# Fitting a nanobody to a helical surface of mixed polarity

A surface that mixes charged side chains, small hydrophobic patches and exposed backbone poses a double problem: a binder must cover the nonpolar atoms while compensating polar groups for the water they lose. The site considered here, formed by helices and adjoining loops, belongs to the Stage 0 sporulation protein A homolog from a Clostridia bacterium.

Target sequence: MEKARVLIVDDQEGVRQLLQETCLLLGYEAMTAKSGLEALDLVQKHNFQIALVDMKMPGLNGLSTTERLLATGKHLNIIVMSGFCDGESEISELSSHLEIAAVMKKPFDLEELKVVLEKNISK

Starting nanobody: QVQLQESGGGLVQAGGSLRLSCAASGSVSSLYVSTWYRQAPGKQREWVATMDSGGDPLYASSVEGRFTLSRDNAKNTVYLQMNSLKPEDTAVYYCNLYQRGRLYWGQGTQVTVSS

A model of the two together, with the target as the first chain:
Amino acid sequence: MEKARVLIVDDQEGVRQLLQETCLLLGYEAMTAKSGLEALDLVQKHNFQIALVDMKMPGLNGLSTTERLLATGKHLNIIVMSGFCDGESEISELSSHLEIAAVMKKPFDLEELKVVLEKNISK
Amino acid sequence: QVQLQESGGGLVQAGGSLRLSCAASGSVSSLYVSTWYRQAPGKQREWVATMDSGGDPLYASSVEGRFTLSRDNAKNTVYLQMNSLKPEDTAVYYCNLYQRGRLYWGQGTQVTVSS
Repeated sequence: MEKARVLIVDDQEGVRQLLQETCLLLGYEAMTAKSGLEALDLVQKHNFQIALVDMKMPGLNGLSTTERLLATGKHLNIIVMSGFCDGESEISELSSHLEIAAVMKKPFDLEELKVVLEKNISK
Repeated sequence: QVQLQESGGGLVQAGGSLRLSCAASGSVSSLYVSTWYRQAPGKQREWVATMDSGGDPLYASSVEGRFTLSRDNAKNTVYLQMNSLKPEDTAVYYCNLYQRGRLYWGQGTQVTVSS
């Protein structure tokens, strides 16, 4: 049985490592990308069912990363991870013209991640 | 509802330049993402460059520094300026446009770079 594969896009190594380990614990395969450019390269080479994308990243931010990932045409459900300080206007902008599968507010625990992944893996 | 037409392909000598155009017609949004891909004979399609809805470009490492994206919003047209062309750039070049949850593809334009 092929496990679902999650792409984790976050510029912070500690967050990438934690989320990757958590996804593995939950029974998924997981790969990480430290930037939107790396994420774009990975989706050309690998199939992912879900991408967890951090809103705040230096350079190519989460909005721009999400737009470009959706534009690949790959069957990819994007879940945006939003921090406490992220503005409502940025999330409203994402929702207004992009097909985002979900938004998760940080901090979130294992059960919250599990539920969101389960809901979006078969979409 | 959106139609894309690529143009500007052709035969060019190595070291030369071409400018590809991707003209969008129909119900084109002011907020769209445009991407160029290419496919050489016997190879998988590869992404070349993408421009987000704000007009910010991003390039594959194989073309960075040689290719430039630009956009004319009044004409709903995206351009790919290709300089310092190499034989390995030979491919069919496709544009796509993503808007309002939908992806639209052009039919492609052939670029052939001779040595």

All structures and binding effects described here were predicted by computation, and none was measured experimentally. Residues are numbered sequentially along each chain, without an antibody numbering scheme.

In the starting model, the binder's CDR2 loop gathered around target Glu67 and Arg68, while binder Val33, Tyr98 and Leu103 surrounded target Ala71. Framework Trp47 of the binder met target Leu37, Asp41 and Gln44. In each round, a script edited the best nanobody so far, called the reference, and the variant was compared with it.

## Round 1

The edits p.Ser53Asn and p.Arg100Tyr came together. Binder Ser53 had hydrogen-bonded to target Glu67 through both backbone and side chain, whereas Arg100 only grazed target His97. The pair was predicted to destabilize the complex greatly and was discarded. No reliable binding geometry emerged. Disturbed bonding to Glu67 was a plausible cause, although neither edit was tested alone.

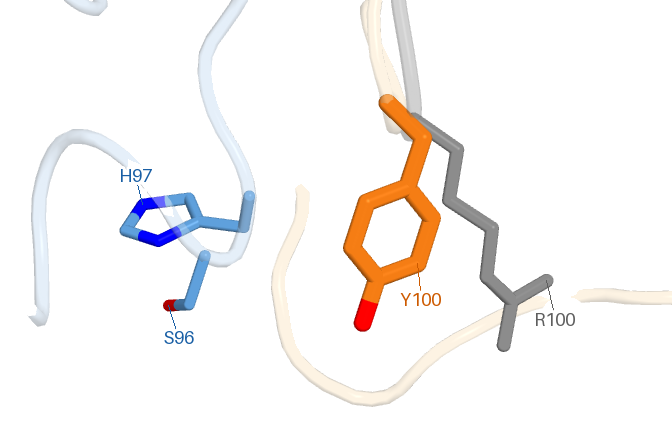
The p.Arg100Tyr edit overlaid on the earlier pose, with the old side chain gray, the new one orange, and target Ser96 and His97 blue. Only one of the repeated predictions is pictured each time, with dashes for its possible hydrogen bonds; some don't hold up in repeat predictions, and the text doesn't count them.

## Round 2

In CDR1, p.Leu31Lys replaced a leucine resting against target His97. The change was predicted to be neutral, and the reference stood. Lysine kept that contact and added a salt bridge to target Glu93, which may have been too exposed to water to bring a net gain.

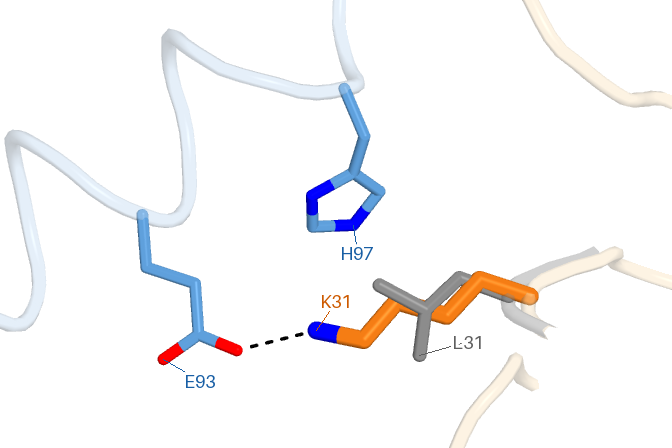
The p.Leu31Lys edit beside target Glu93 and His97.

## Round 3

Here p.Pro57Phe and p.Asn96Lys altered residues that brushed target Arg68 and Ala71, respectively. The combination was predicted to be strongly deleterious and was dropped. The variant could not be placed with confidence, and the faint original contacts did not explain the loss.

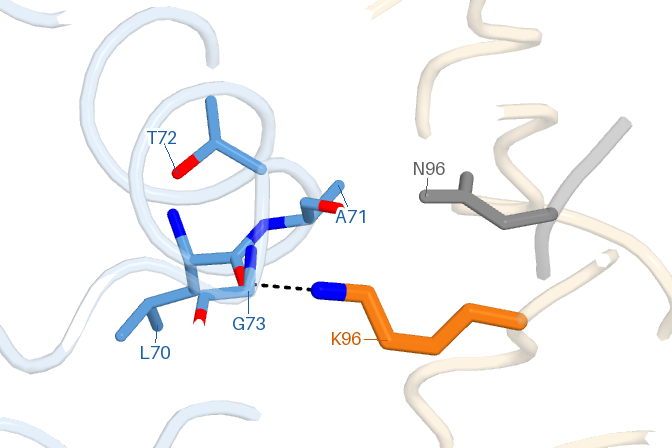
The p.Asn96Lys edit near target Leu70, Ala71, Thr72 and Gly73.

## Round 4

The edits p.Asp52Asn and p.Pro57Lys both fell in CDR2. Binder Asp52 had formed a salt bridge with target Arg68 and a hydrogen bond with target Ser64, despite the nearby negative charge of target Glu67. Pro57 scarcely reached Arg68. Severe destabilization was predicted, and neither edit was kept. The pose was uncertain, but removing an acid and adding a base beside the arginine probably spoiled the charge match.

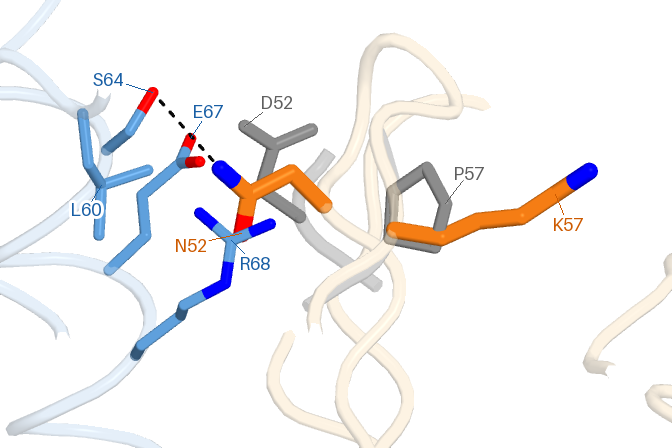
The p.Asp52Asn and p.Pro57Lys edits with target Ser64, Glu67 and Arg68.

## Round 5

In CDR3, p.Leu103Asp replaced a leucine lying against target Ala71. This edit alone was predicted to be highly deleterious and was rejected. No dependable pose remained. A carboxylate facing alanine's methyl group would presumably shed water without finding a polar partner.

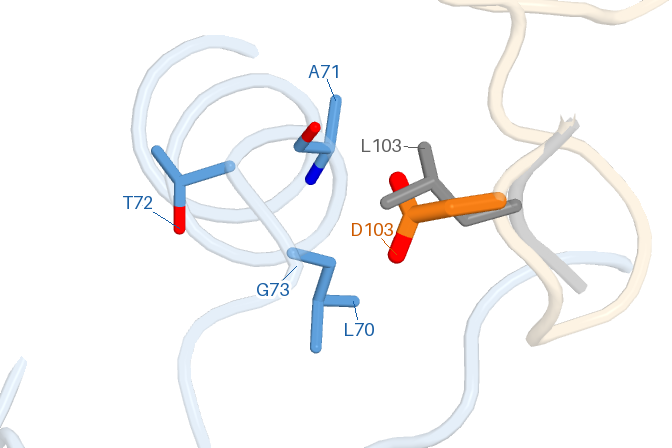
The p.Leu103Asp edit overlaid on the earlier pose, near target Leu70 through Gly73.

## Round 6

The edit p.Asp56Glu lengthened a residue whose backbone hydrogen-bonded to target Arg68. It was predicted to leave stability essentially unchanged and was not adopted. The bond persisted, as might be expected of a main-chain interaction.

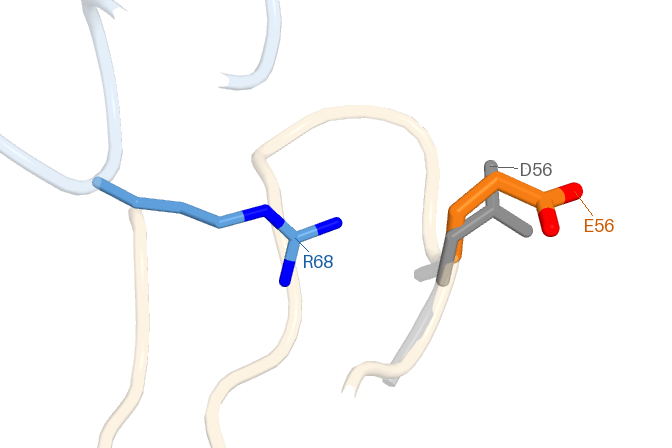
The p.Asp56Glu edit beside target Arg68.

## Round 7

Next, p.Asp56Trp and p.Leu103His put rings at positions that had engaged target Arg68 through the backbone and target Ala71 through packing. Together they were predicted to destabilize the complex, so the reference stayed. The new contacts were uncertain. Either tryptophan's bulk or histidine's polarity could have contributed.

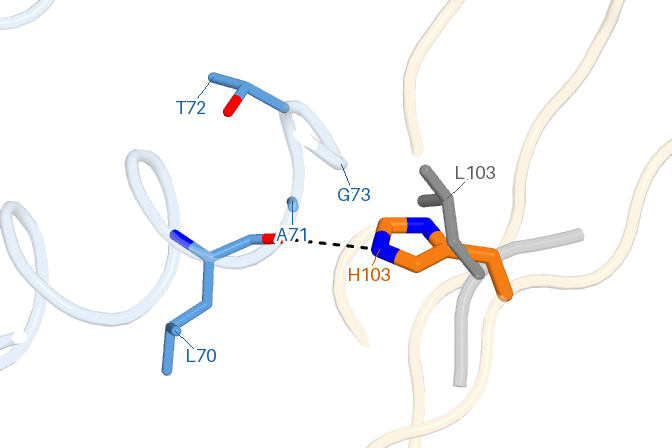
The p.Leu103His edit near target Leu70 through Gly73.

## Round 8

The pair p.Ser53Leu and p.Leu103Thr changed the hydrogen-bond partner of target Glu67 and a packing partner of target Ala71. Predicted to be strongly deleterious, it was set aside. There was no trustworthy pose, but leucine lacks serine's hydroxyl and threonine offers less nonpolar surface than leucine, so both contacts may have suffered.

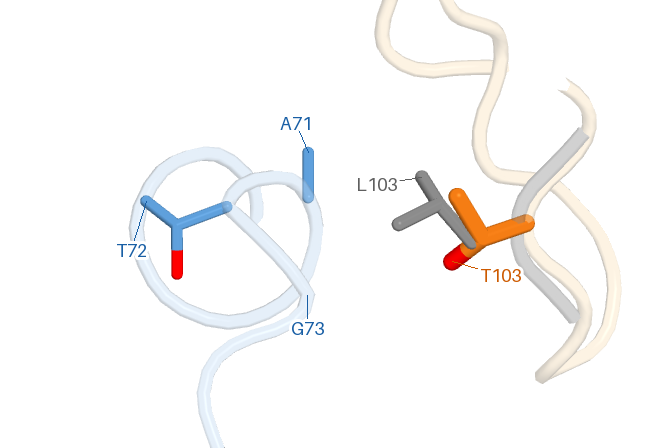
The p.Leu103Thr edit overlaid on the earlier pose, with target Ala71, Thr72 and Gly73.

## Round 9

With p.Ser53Lys, a positive side chain replaced the serine bonded to target Glu67. The edit was predicted to destabilize the complex severely and was discarded. No convincing arrangement was found. The position apparently depended on a short, well-placed hydrogen-bond donor, for which an opposite charge was no substitute.

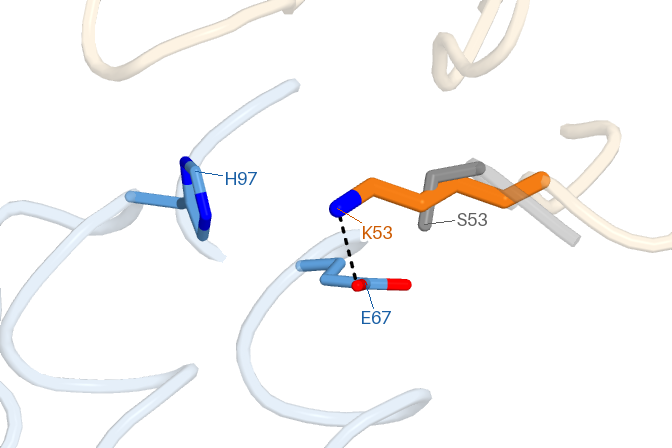
The p.Ser53Lys edit with target Glu67 and His97.

## Round 10

Both p.Met51Glu and p.Pro57Tyr affected residues in marginal contact with target Arg68. They were predicted to be highly deleterious together, leaving the starting design as the reference. The binding geometry was unresolved. Contacts offered little explanation, though methionine or proline may have supported the shape of CDR2.

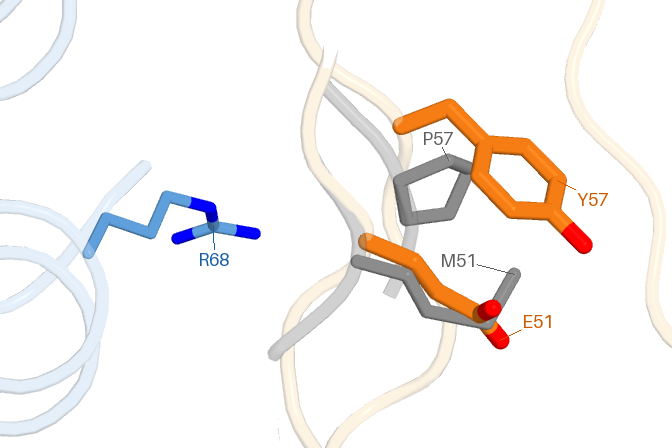
The p.Met51Glu and p.Pro57Tyr edits near target Arg68.

## Round 11

In CDR3, p.Gly101Arg added a long side chain where glycine had hardly reached target Glu99. It was predicted to stabilize the complex, and the variant became the reference.

Binder Arg101 lay along target His97, Leu98 and Glu99, hydrogen-bonded to the backbone of target Ser95, and paired its own backbone with that of His97. Binder Tyr98 also gained packing against target Leu98 and a bond to the Glu99 backbone. Arginine likely suited this stretch because its hydrocarbon stem could pack while its guanidinium group reached a carbonyl.

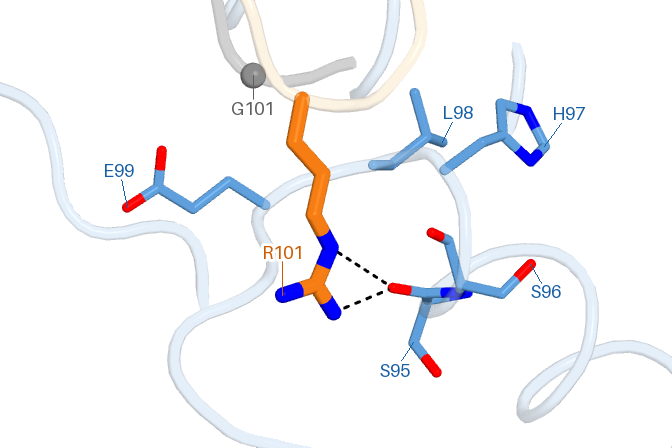
The p.Gly101Arg edit with target Ser95 through Glu99.

## Round 12

The edits p.Arg101Asn and p.Leu103Ile shortened the side chain spanning target Ser95 to Glu99 and reshaped the one on target Ala71. The pair was predicted to be deleterious and was not retained. Isoleucine still met Ala71, but asparagine made only a bond to the Glu99 backbone, and binder Tyr98 lost its recent gains. This pointed toward the loss of arginine, without excluding a cost from isoleucine.

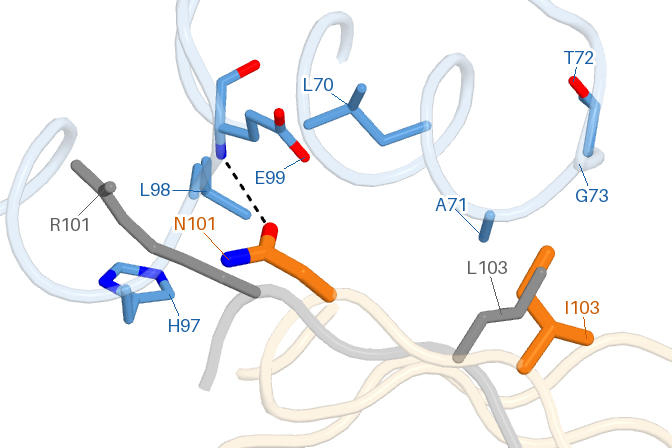
The p.Arg101Asn and p.Leu103Ile edits with target Ala71 and His97 through Glu99.

## Round 13

The edit p.Tyr32Arg changed a CDR1 residue with no persistent target contact. Destabilization was predicted, and tyrosine stayed. Arginine formed a salt bridge with target Glu67, but neighboring contacts shifted: binder Asp52 lost its bond to target Ser64, and binder Met51 replaced Thr50 as a backbone partner of target Arg68. The rearrangement may have cost more than the ion pair supplied.

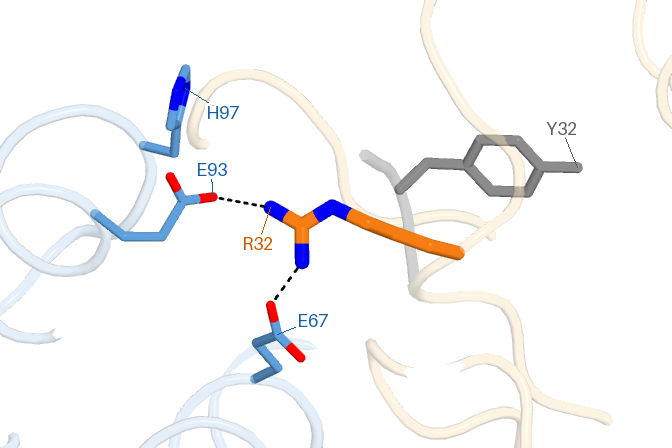
The p.Tyr32Arg edit with target Glu67, Glu93 and His97.

## Round 14

With p.Leu58Phe, a ring replaced the leucine nestled against target Leu37 and Arg68. This was predicted to be deleterious and was dropped. Phenylalanine kept Arg68 but exchanged Leu37 for target Leu60, while binder Thr50 lost its bond to Arg68 and Asp52 its packing there. The larger side chain seemed to displace its neighbors.

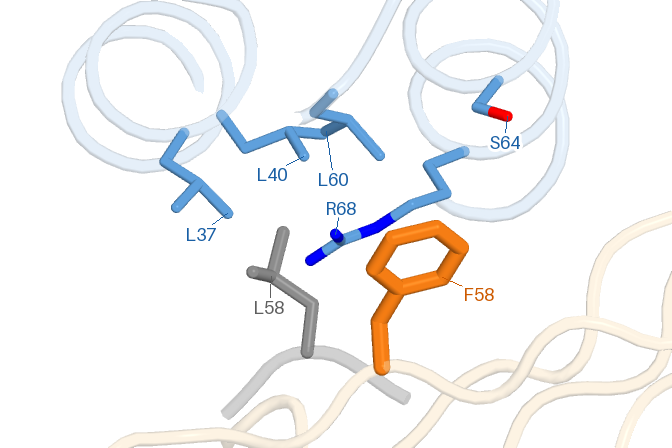
The p.Leu58Phe edit among target Leu37, Leu40, Leu60, Ser64 and Arg68.

## Round 15

The edit p.Val33His enlarged a residue packed against target Glu67. It was predicted to destabilize the complex greatly, so valine remained. No credible pose was obtained, possibly because a polar ring could not fit the space that valine had filled.

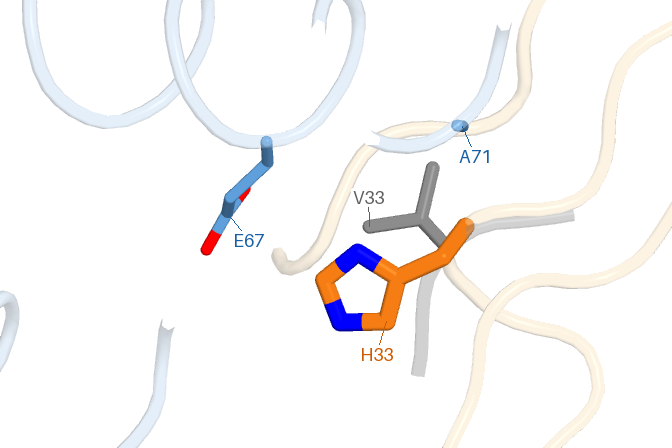
The p.Val33His edit beside target Glu67 and Ala71.

## Round 16

Here p.Leu31Lys returned alongside p.Asn96Gly. In the reference, binder Leu31 only skimmed target His97, and Asn96 hydrogen-bonded to the backbone of target Ala71. The pair was predicted to be strongly beneficial, and both edits joined Arg101 in the new reference.

Neither new residue held a lasting target contact. Binder Thr35 now packed against Ala71, while Thr50 lost its backbone bond to target Arg68. Removing the asparagine side chain may have let the surfaces settle closer. The earlier neutrality of p.Leu31Lys supported that reading, but glycine was never tested alone.

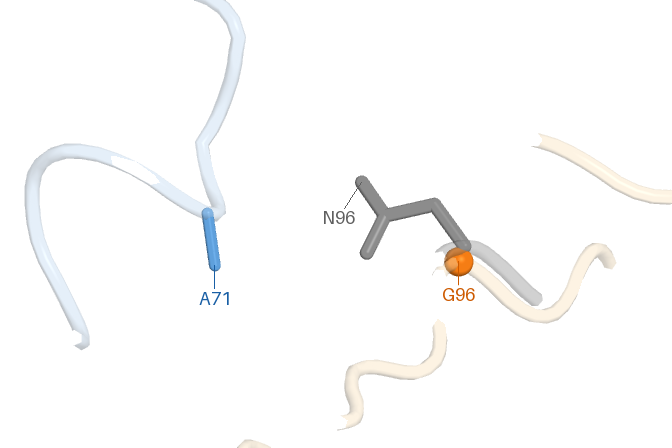
The p.Asn96Gly edit beside target Ala71.

## Round 17

The edit p.Pro57Arg, at the fringe of target Arg68, accompanied p.Arg101Gly, which removed the side chain lying along target Ser95 to Glu99. The combination was predicted to be severely deleterious and was rejected. It gave no reliable pose. Losing the arginine's contacts probably mattered, although every variant lacking binder Pro57 had also fared badly, always with a second edit.

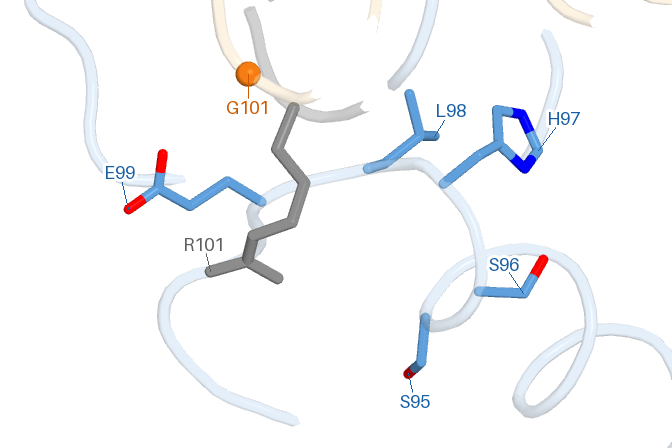
The p.Arg101Gly edit with target Ser95 through Glu99.

## Round 18

With p.Leu103Lys, a flexible cation replaced the leucine on target Ala71. A large destabilization was predicted, and the reference held. Lysine lay against target Gly73 instead. Despite new hydrogen bonds elsewhere, binder Thr35 left Ala71 and binder Arg45 lost its bond to the backbone of target Thr72. Together with the aspartate result, this suggested that neither charge suited the nonpolar patch.

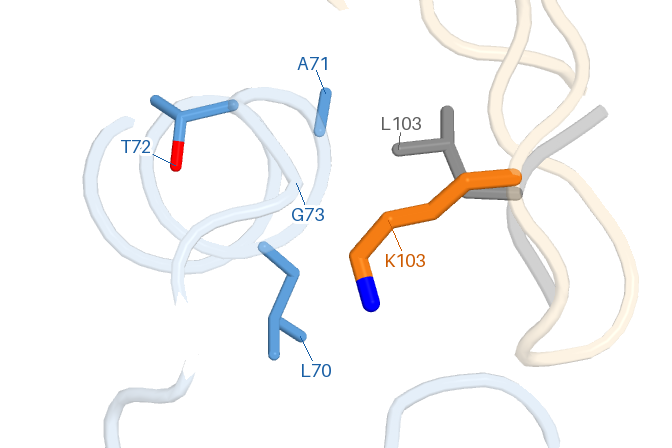
The p.Leu103Lys edit near target Leu70 through Gly73.

## Round 19

The edits p.Tyr59Asn and p.Tyr98Phe replaced two tyrosines. Binder Tyr59 had grazed target Leu37, while Tyr98 covered target Leu70, Ala71 and Leu98 and bonded to the backbone of target Glu99. The pair was predicted to be strongly deleterious and was discarded. Phenylalanine preserved the packing but lost the bond, and binder Thr35, Tyr37 and Arg45 lost contacts with target Ala71 and Thr72. The hydroxyl may have anchored CDR3, though a structural role for Tyr59 remained possible.

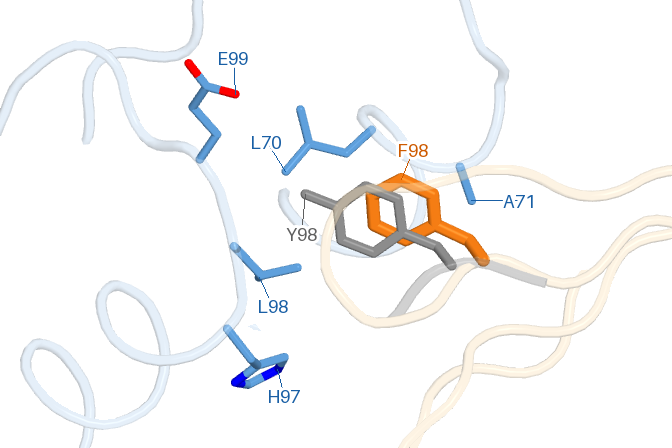
The p.Tyr98Phe edit with target Leu70, Ala71, Leu98 and Glu99.

## What the target asked of a binder

The best design came from round 16 and carried p.Leu31Lys, p.Asn96Gly and p.Gly101Arg. It was predicted to form a far more stable complex than the starting nanobody, with a confidently modelled interface.

Final sequence: QVQLQESGGGLVQAGGSLRLSCAASGSVSSKYVSTWYRQAPGKQREWVATMDSGGDPLYASSVEGRFTLSRDNAKNTVYLQMNSLKPEDTAVYYCGLYQRRRLYWGQGTQVTVSS

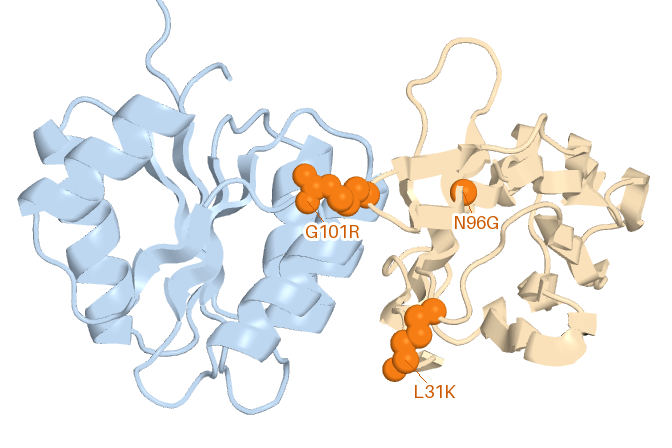
The final complex, with the target pale blue, the binder pale orange and the side chains changed from the start as orange spheres.

The predictions favored three kinds of complementarity. Around target Glu67 and Arg68, they favored compact polar binder residues, an acidic Asp52 and a small hydroxyl at Ser53, flanked by aliphatic Val33 and Leu58. Around target Ala71, they favored nonpolar cover from binder Leu103 and the ring of Tyr98, probably helped by glycine at binder position 96. Along target Ser95 to Glu99, they favored donors able to reach the backbone, namely binder Arg101 and possibly the Tyr98 hydroxyl. The binder's framework added contacts through Tyr37, Arg45 and Trp47, which were never edited.

The predictions disfavored charge at binder position 103, the bulkier replacements tried at 33, 53 and 58, and, less certainly, loss of Pro57. New salt bridges from positions 31 and 32 brought no predicted benefit by themselves, whereas close packing and hydrogen bonds to the target backbone accompanied the predicted gains.